The target was YtcD, a bacterial helix-turn-helix transcriptional regulator: MDKAYQCPVEATLDVIGGKWKVLILWHLKGKVRRFSELKRLIPNITQKMLTQQLRELEAEGLIHRRVYAEVPPKVEYSLTEYGKTLNPILEMMCQWGAEHINQVEERKTVAPENN

The starting design was a 73-residue minibinder: SIPGESKEEAIARYLQILREFAREMGVEGRVTEAELAELAREAYKKIQEIPGPTLEEERELARVVLERFLAAQ

Co-folded model of the target and the binder:
């Protein structure tokens, strides 16, 4: 079944849209992470929401989920090769965000000009 | 995991899985029913450490729990 998109950005948002998925992908960039690490790095996400978001990212083929059936069990997450193709997008989001933060801070520290 | 499954239902399902593994491994004479019931409760406790487990992951953890018990005899 094919989806029809007006703009390709719609397809991107269908896959990584929302608050949490980009943050998860960012923290998996170049890293293998356990569930507890991701929860700690994204402290406002609930455990239920993190589980759901990771399941969706796995279903889209963007992350690997590896379960070590040992006692106690261990669960690790990492980017797939396909998921790594998002890295340039993640970097650009980070760069834009850093500049945005800087712009906000500059407005707080620059005295307004007289009329 | 199975949507809507209670704790008691999950433990019963793990017990059936452990019975199957014990039969398949030919070790029914090395474990009692009471021991399998306790291993099912242990498997349930351990699976809580896997967020969103699949049914295959549940089966594999149950297998590891049984194998560990047998190795410790």
């Amino acid at each position: 079944m094919d989806k029809a998109y007006q703009c390709p950005v719609e397809a991107t948002l269908d896959v990584i849209g929302g608050k949490w998925k980009v943050l998860i992908l960012w923290h998996l960039k170049g890293k293998v992470r356990r569930f507890s690490e991701l929860k700690r790095l994204i402290p406002n996400i609930t455990q239920k929401m993190l589980t759901q978001q990771l399941r969706e990212l796995e279903a889209e083929g963007l992350i690997h989920r590896r379960v070590y059936a040992e006692v106690p069990p261990k669960v690790e997450y990492s980017l797939t090769e396909y998921g790594k193709t998002l890295n340039p997008i993640l970097e650009m989001m980070c760069q834009w965000g850093a500049e945005h933060i800087n712009q906000v801070e500059e407005r707080k520290t620059v005295a307004p000009e007289n009329n | 995991s199975i949507p809507g499954e209670s704790k008691e239902e999950a433990i019963a399902r793990y017990l059936q899985i452990l019975r199957e593994f014990a039969r398949e491994m030919g070790v029914e004479g090395r474990v009692t029913e009471a021991e399998l019931a306790e291993l099912a409760r242990e498997a349930y406790k351990k699976i809580q450490e896997i967020p969103g487990p699949t049914l295959e992951e549940e089966r594999e953890l149950a297998r590891v729990v049984l194998e560990r018990f047998l190795a410790a005899q």

The site on YtcD combined helical residues (Phe35, Thr51, Arg55), strand residues (Arg65, Val67, Val75, Tyr77) and a largely nonpolar loop from Ala69 to Pro73. The binder met it with its second and third helices and the loop joining them. All structures and binding effects described here were computed, and none was measured.

With the starting design as the baseline, mutating lysine 46 to tyrosine was predicted to raise affinity greatly. From the binder's second helix, lysine had touched only the target's Val71, whereas tyrosine lay against Val71, Pro72 and Pro73. Aromatic rings pack well on prolines, which probably explained the gain. Tyr46 was carried forward.

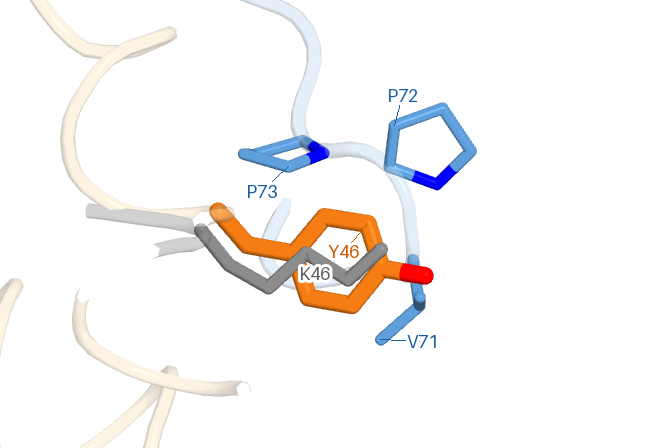
Lysine 46 (gray) to tyrosine (orange), with the target's Val71, Pro72 and Pro73 in blue. Here and below, any dashes link polar atoms that lie close in one sampled model; the discussion ignores those that don't recur across predictions.

For glutamate 57 to valine, in the third helix, the predicted outcome was a large loss of affinity. Glutamate had formed a salt bridge with the target's Arg65 and rested against Val67. Valine could not supply that charge, but the variant could not be placed reliably on the target, so its contacts were unknown. Glu57 stayed.

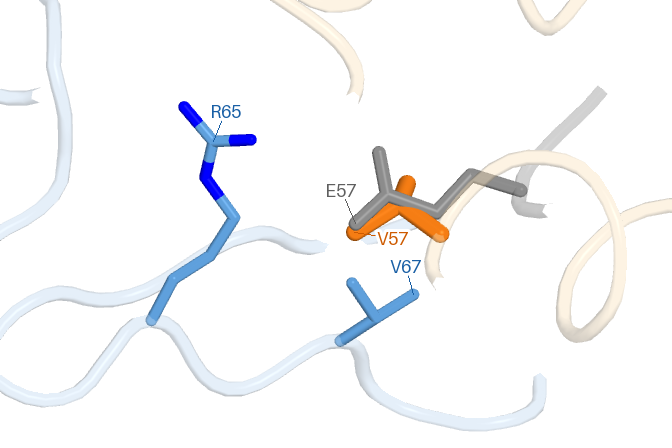
Glutamate 57 to valine, with the target's Arg65 and Val67.

Once glutamate 49 was changed to methionine, the binder was expected to bind more tightly. This second-helix position kept its contact with the target's Pro73 and added Pro72. A flexible, nonpolar side chain presumably suited the two rings better than a carboxylate did, and Met49 joined Tyr46 in the best design so far.

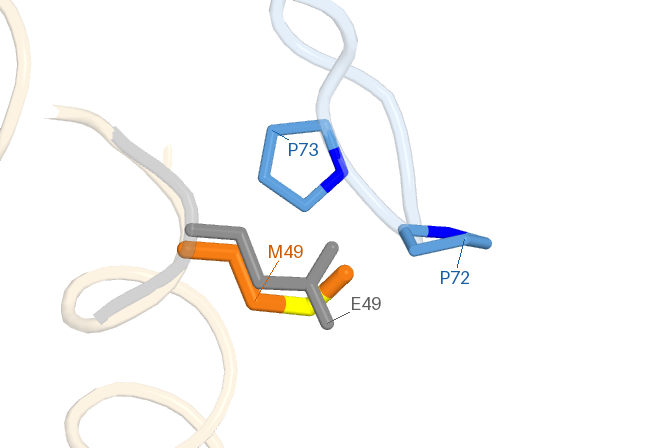
Glutamate 49 to methionine, beside the target's Pro72 and Pro73.

Against that new baseline, proline 51 to valine sharply lowered predicted affinity. In the binder's loop, proline had nestled against the target's Phe35 and Val75. Valine retained Phe35 and the backbone hydrogen bond to Arg65, but exchanged Val75 for Thr51. Both side chains are nonpolar, so the ring's shape or stiffness seemed to matter. Pro51 was kept.

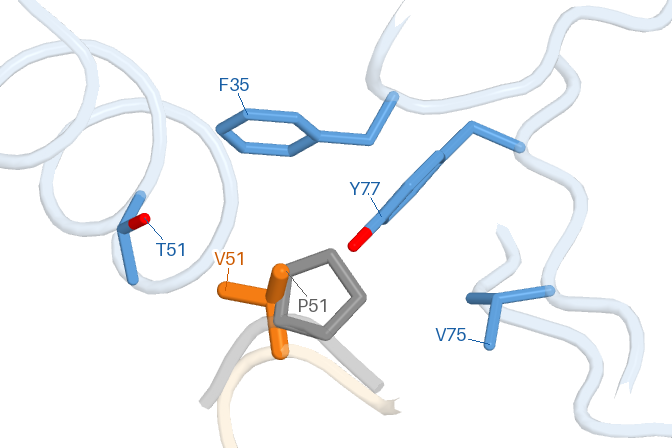
Proline 51 to valine, with the target's Phe35, Thr51, Val75 and Tyr77.

For arginine 68 to valine, the prediction was essentially no change in affinity. Arginine had reached from the third helix to the target's Val71, which the shorter valine only grazed. That contact apparently contributed little, and the mutation was not adopted.

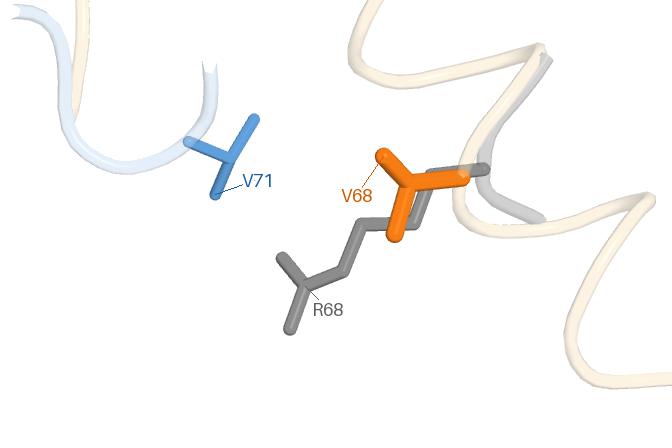
Arginine 68 to valine, near the target's Val71.

With arginine 68 changed to threonine, the binder was expected to bind about as before. Threonine also just brushed the target's Val71, suggesting that a small polar side chain served here about as well as a nonpolar one. Arg68 remained.

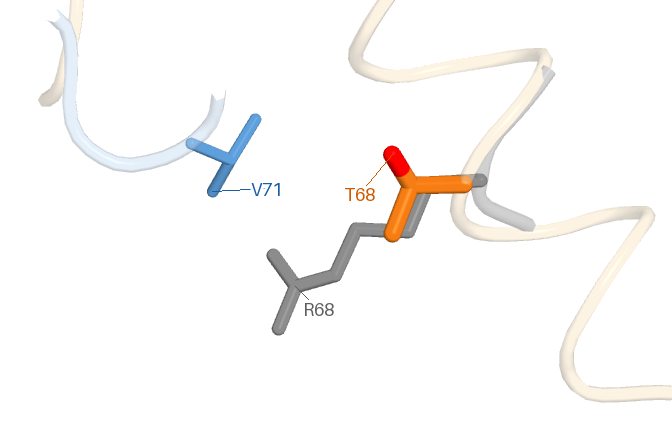
Arginine 68 to threonine, near the target's Val71.

Relative to the best design so far, glutamate 57 to tyrosine lowered computed affinity. Tyrosine still leaned on the target's Val67, but the salt bridge to Arg65 was gone. Nearby, the binder's Pro53 took over Gly52's backbone hydrogen bond to Arg65 and met the target's Arg55. The binder's Leu61 shifted from the target's Pro73 to Glu70, and Val64 lost touch with the target's Ala69. The new contacts apparently could not replace the charge pair, and Glu57 was retained.

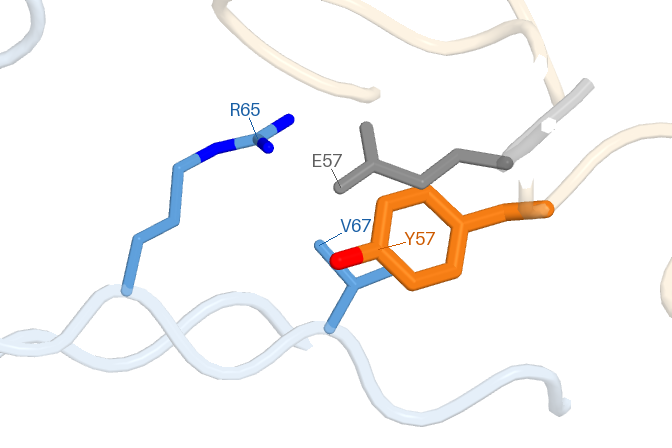
Glutamate 57 to tyrosine, with the target's Arg65 and Val67.

For proline 53 to glutamate, the modelled outcome was a loss of affinity, so proline stayed. Either residue made only glancing contact with the target's Arg65, and no salt bridge appeared. The contacts did not explain the result, though proline may have steadied the binder's loop.

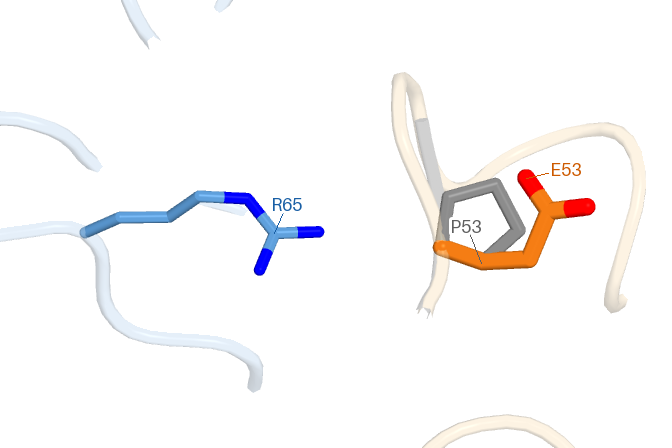
Proline 53 to glutamate, near the target's Arg65.

Once tyrosine 46 was changed to arginine, the binder was predicted to bind far more loosely. Like the original lysine, arginine reached the target's Val71 but neither proline, and the binder's Val64 also lost contact with the target's Glu70. Length alone seemed no substitute for an aromatic face, and Tyr46 was kept.

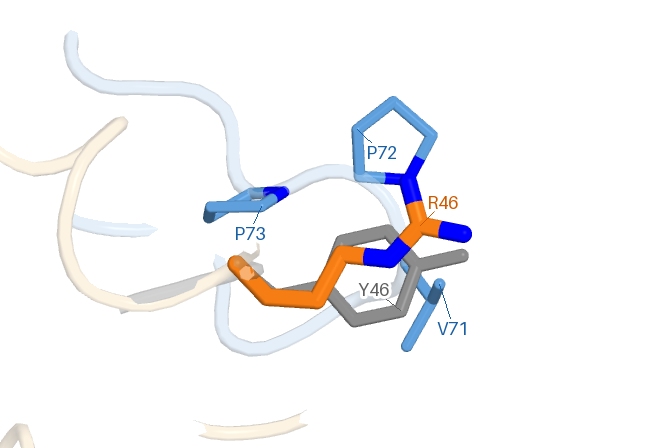
Tyrosine 46 to arginine, with the target's Val71, Pro72 and Pro73.

Compared with the best design so far, proline 51 to aspartate greatly reduced predicted affinity and was set aside. Aspartate preserved the contact with the target's Phe35 and the backbone hydrogen bond to Arg65, but lost Val75. Placing a charge against a nonpolar surface may have added to the cost of removing the ring.

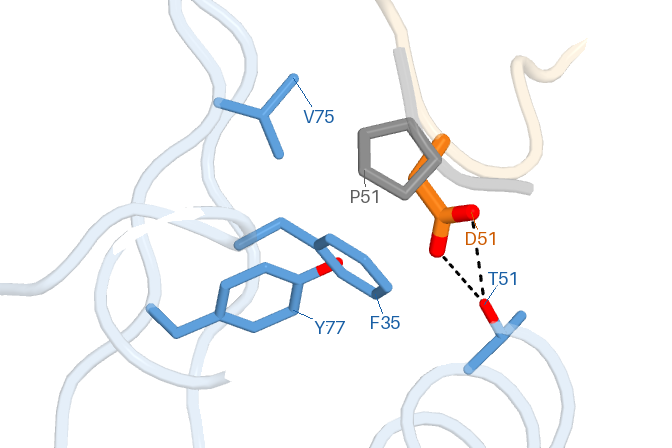
Proline 51 to aspartate, with the target's Phe35, Thr51, Val75 and Tyr77.

For leucine 61 to tyrosine, in the third helix, the computed outcome was a large loss of affinity. Tyrosine kept leucine's contact with the target's Pro73, and added both packing against Glu70 and a hydrogen bond to its backbone. However, the binder's Val64 lost Glu70, and Gly52 switched its backbone hydrogen bond from the target's Arg65 to Arg55. The bulkier ring may have disturbed how the binder sat, so that a local gain cost more elsewhere. Leu61 stayed.

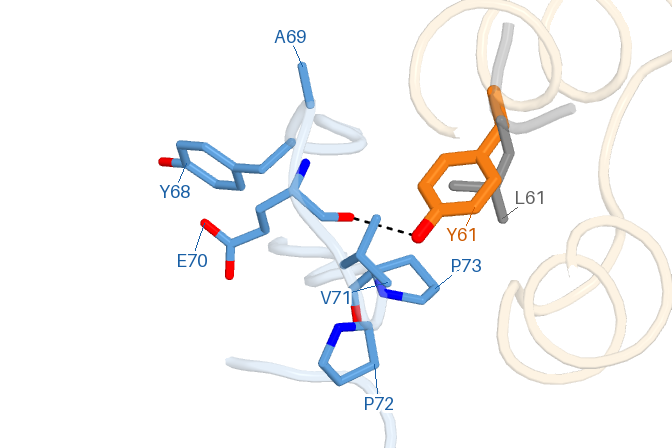
Leucine 61 to tyrosine, with the target's residues Tyr68 through Pro73.

With proline 51 changed to methionine, the binder was expected to hold the target much more weakly. Methionine maintained the contact with the target's Phe35 and the backbone bond to Arg65, but reached Gln47 instead of Val75. Valine, aspartate and methionine had all lost Val75, pointing to a specific fit for proline, which was again retained.

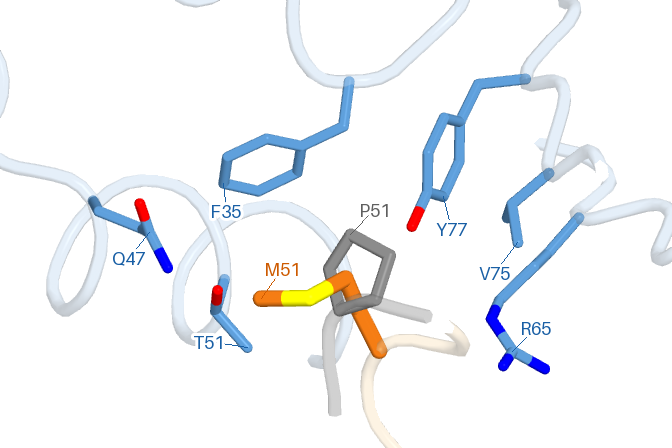
Proline 51 to methionine, with the target's Phe35, Gln47, Thr51, Arg65, Val75 and Tyr77.

With the best design so far as the baseline, glycine 52 to aspartate raised predicted affinity. In that design, the loop glycine had offered only a backbone hydrogen bond to the target's Arg65. Aspartate kept it, settled against Thr51, and engaged Arg55 through both a backbone hydrogen bond and a salt bridge. A short acidic side chain appeared well matched to this basic patch, and Asp52 was carried forward with Tyr46 and Met49.

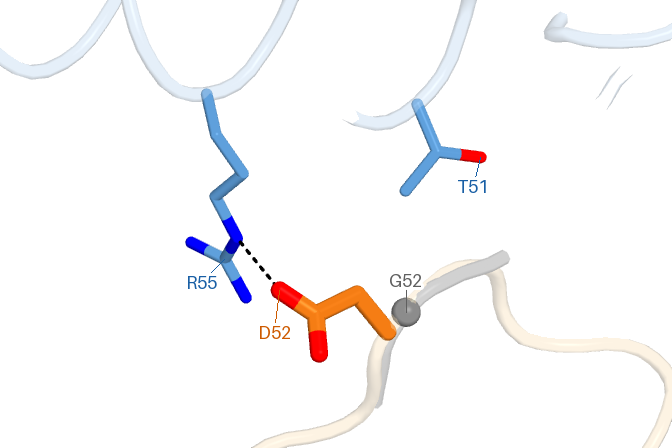
Glycine 52 to aspartate, with the target's Thr51 and Arg55.

For arginine 68 to proline, the predicted outcome was a loss of affinity. The contact with the target's Val71 disappeared, and nothing lasting replaced it. Since valine and threonine had given up most of that contact without penalty, the likelier cause was proline disrupting the third helix. Arg68 was left in place.

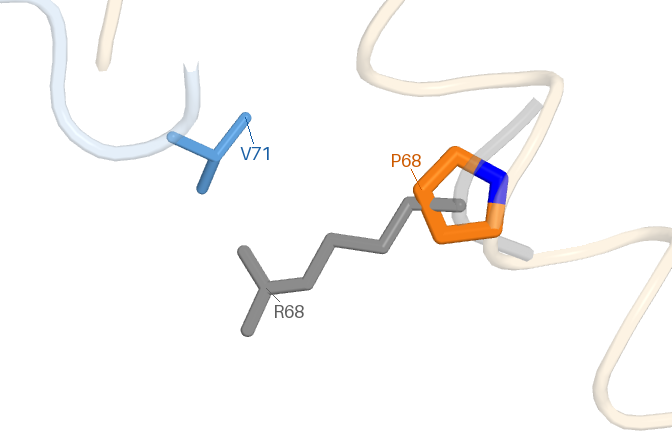
Arginine 68 to proline, near the target's Val71.

Once aspartate 52 was changed to leucine, the binder was predicted to bind far less tightly. Leucine still touched the target's Thr51, but lost the salt bridge to Arg55 and the backbone hydrogen bonds to Arg55 and Arg65. The side chain thus seemed to influence how the loop presented its backbone, as well as its charge. Asp52 was kept.

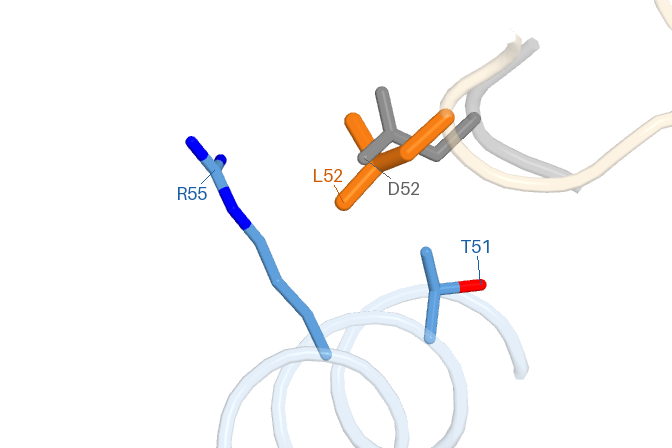
Aspartate 52 to leucine, with the target's Thr51 and Arg55.

Against the best design so far, phenylalanine 21 to leucine left computed affinity near baseline. This position lay in the binder's first helix, where neither residue made sustained contact with the target, and the mutation was not taken up.

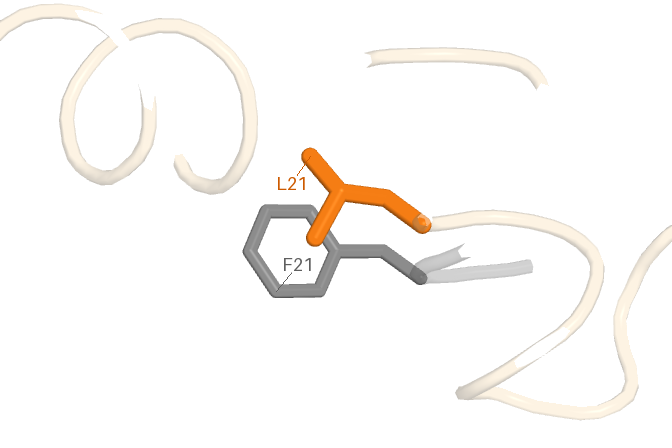
Phenylalanine 21 to leucine, with no target residue close enough to draw.

For alanine 62 to isoleucine, the predicted outcome was no appreciable change in affinity. Although it sat next to Leu61 in the binder's third helix, neither side chain engaged the target consistently. The extra bulk seemed to be tolerated without helping, and Ala62 remained.

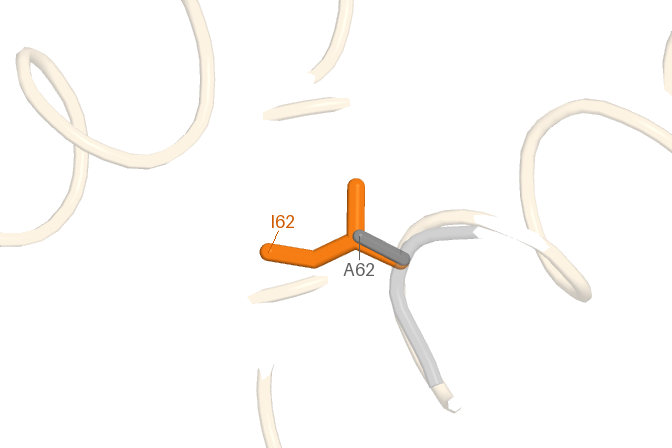
Alanine 62 to isoleucine, with no target residue near enough to show.

The best design overall combined lysine 46 to tyrosine, glutamate 49 to methionine and glycine 52 to aspartate. It was predicted to bind far better than the starting design, and its interface was modelled with confidence.

Its sequence was: SIPGESKEEAIARYLQILREFAREMGVEGRVTEAELAELAREAYKYIQMIPDPTLEEERELARVVLERFLAAQ

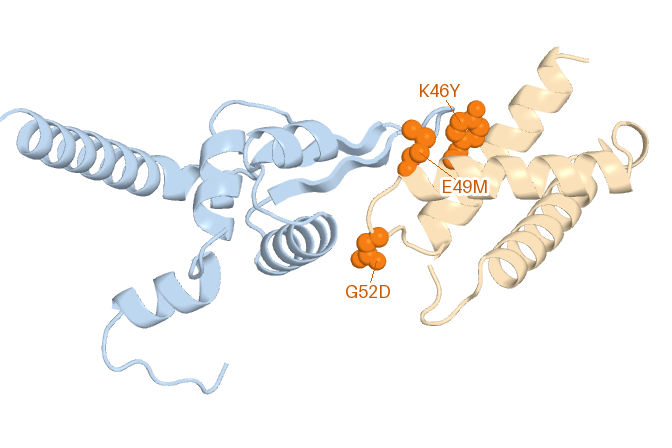
The final complex, with the target in pale blue, the binder in pale orange and the side chains that differ from the start as orange spheres.

Taken together, the predictions favored a binder that covered YtcD's nonpolar loop and paired acids with its two arginines. The target's stretch from Val71 to Pro73 was best served by an aromatic ring at binder position 46 and a flexible nonpolar side chain at 49. Proline was preferred at 51, against the target's Phe35 and Val75, as were aspartate at 52 for the target's Arg55 and glutamate at 57 for its Arg65. Leucine at 61 fitted beside the target's Ala69 and Pro73. The binder's Ile50 and Val64 added further packing, though neither was varied.

The predictions argued against long basic side chains at binder position 46, replacing the prolines at 51 or 53, removing the acids at 52 or 57, a bulky ring at 61, and proline at 68. The small side chains tried at 68, and the mutations away from the interface at 21 and 62, made little predicted difference.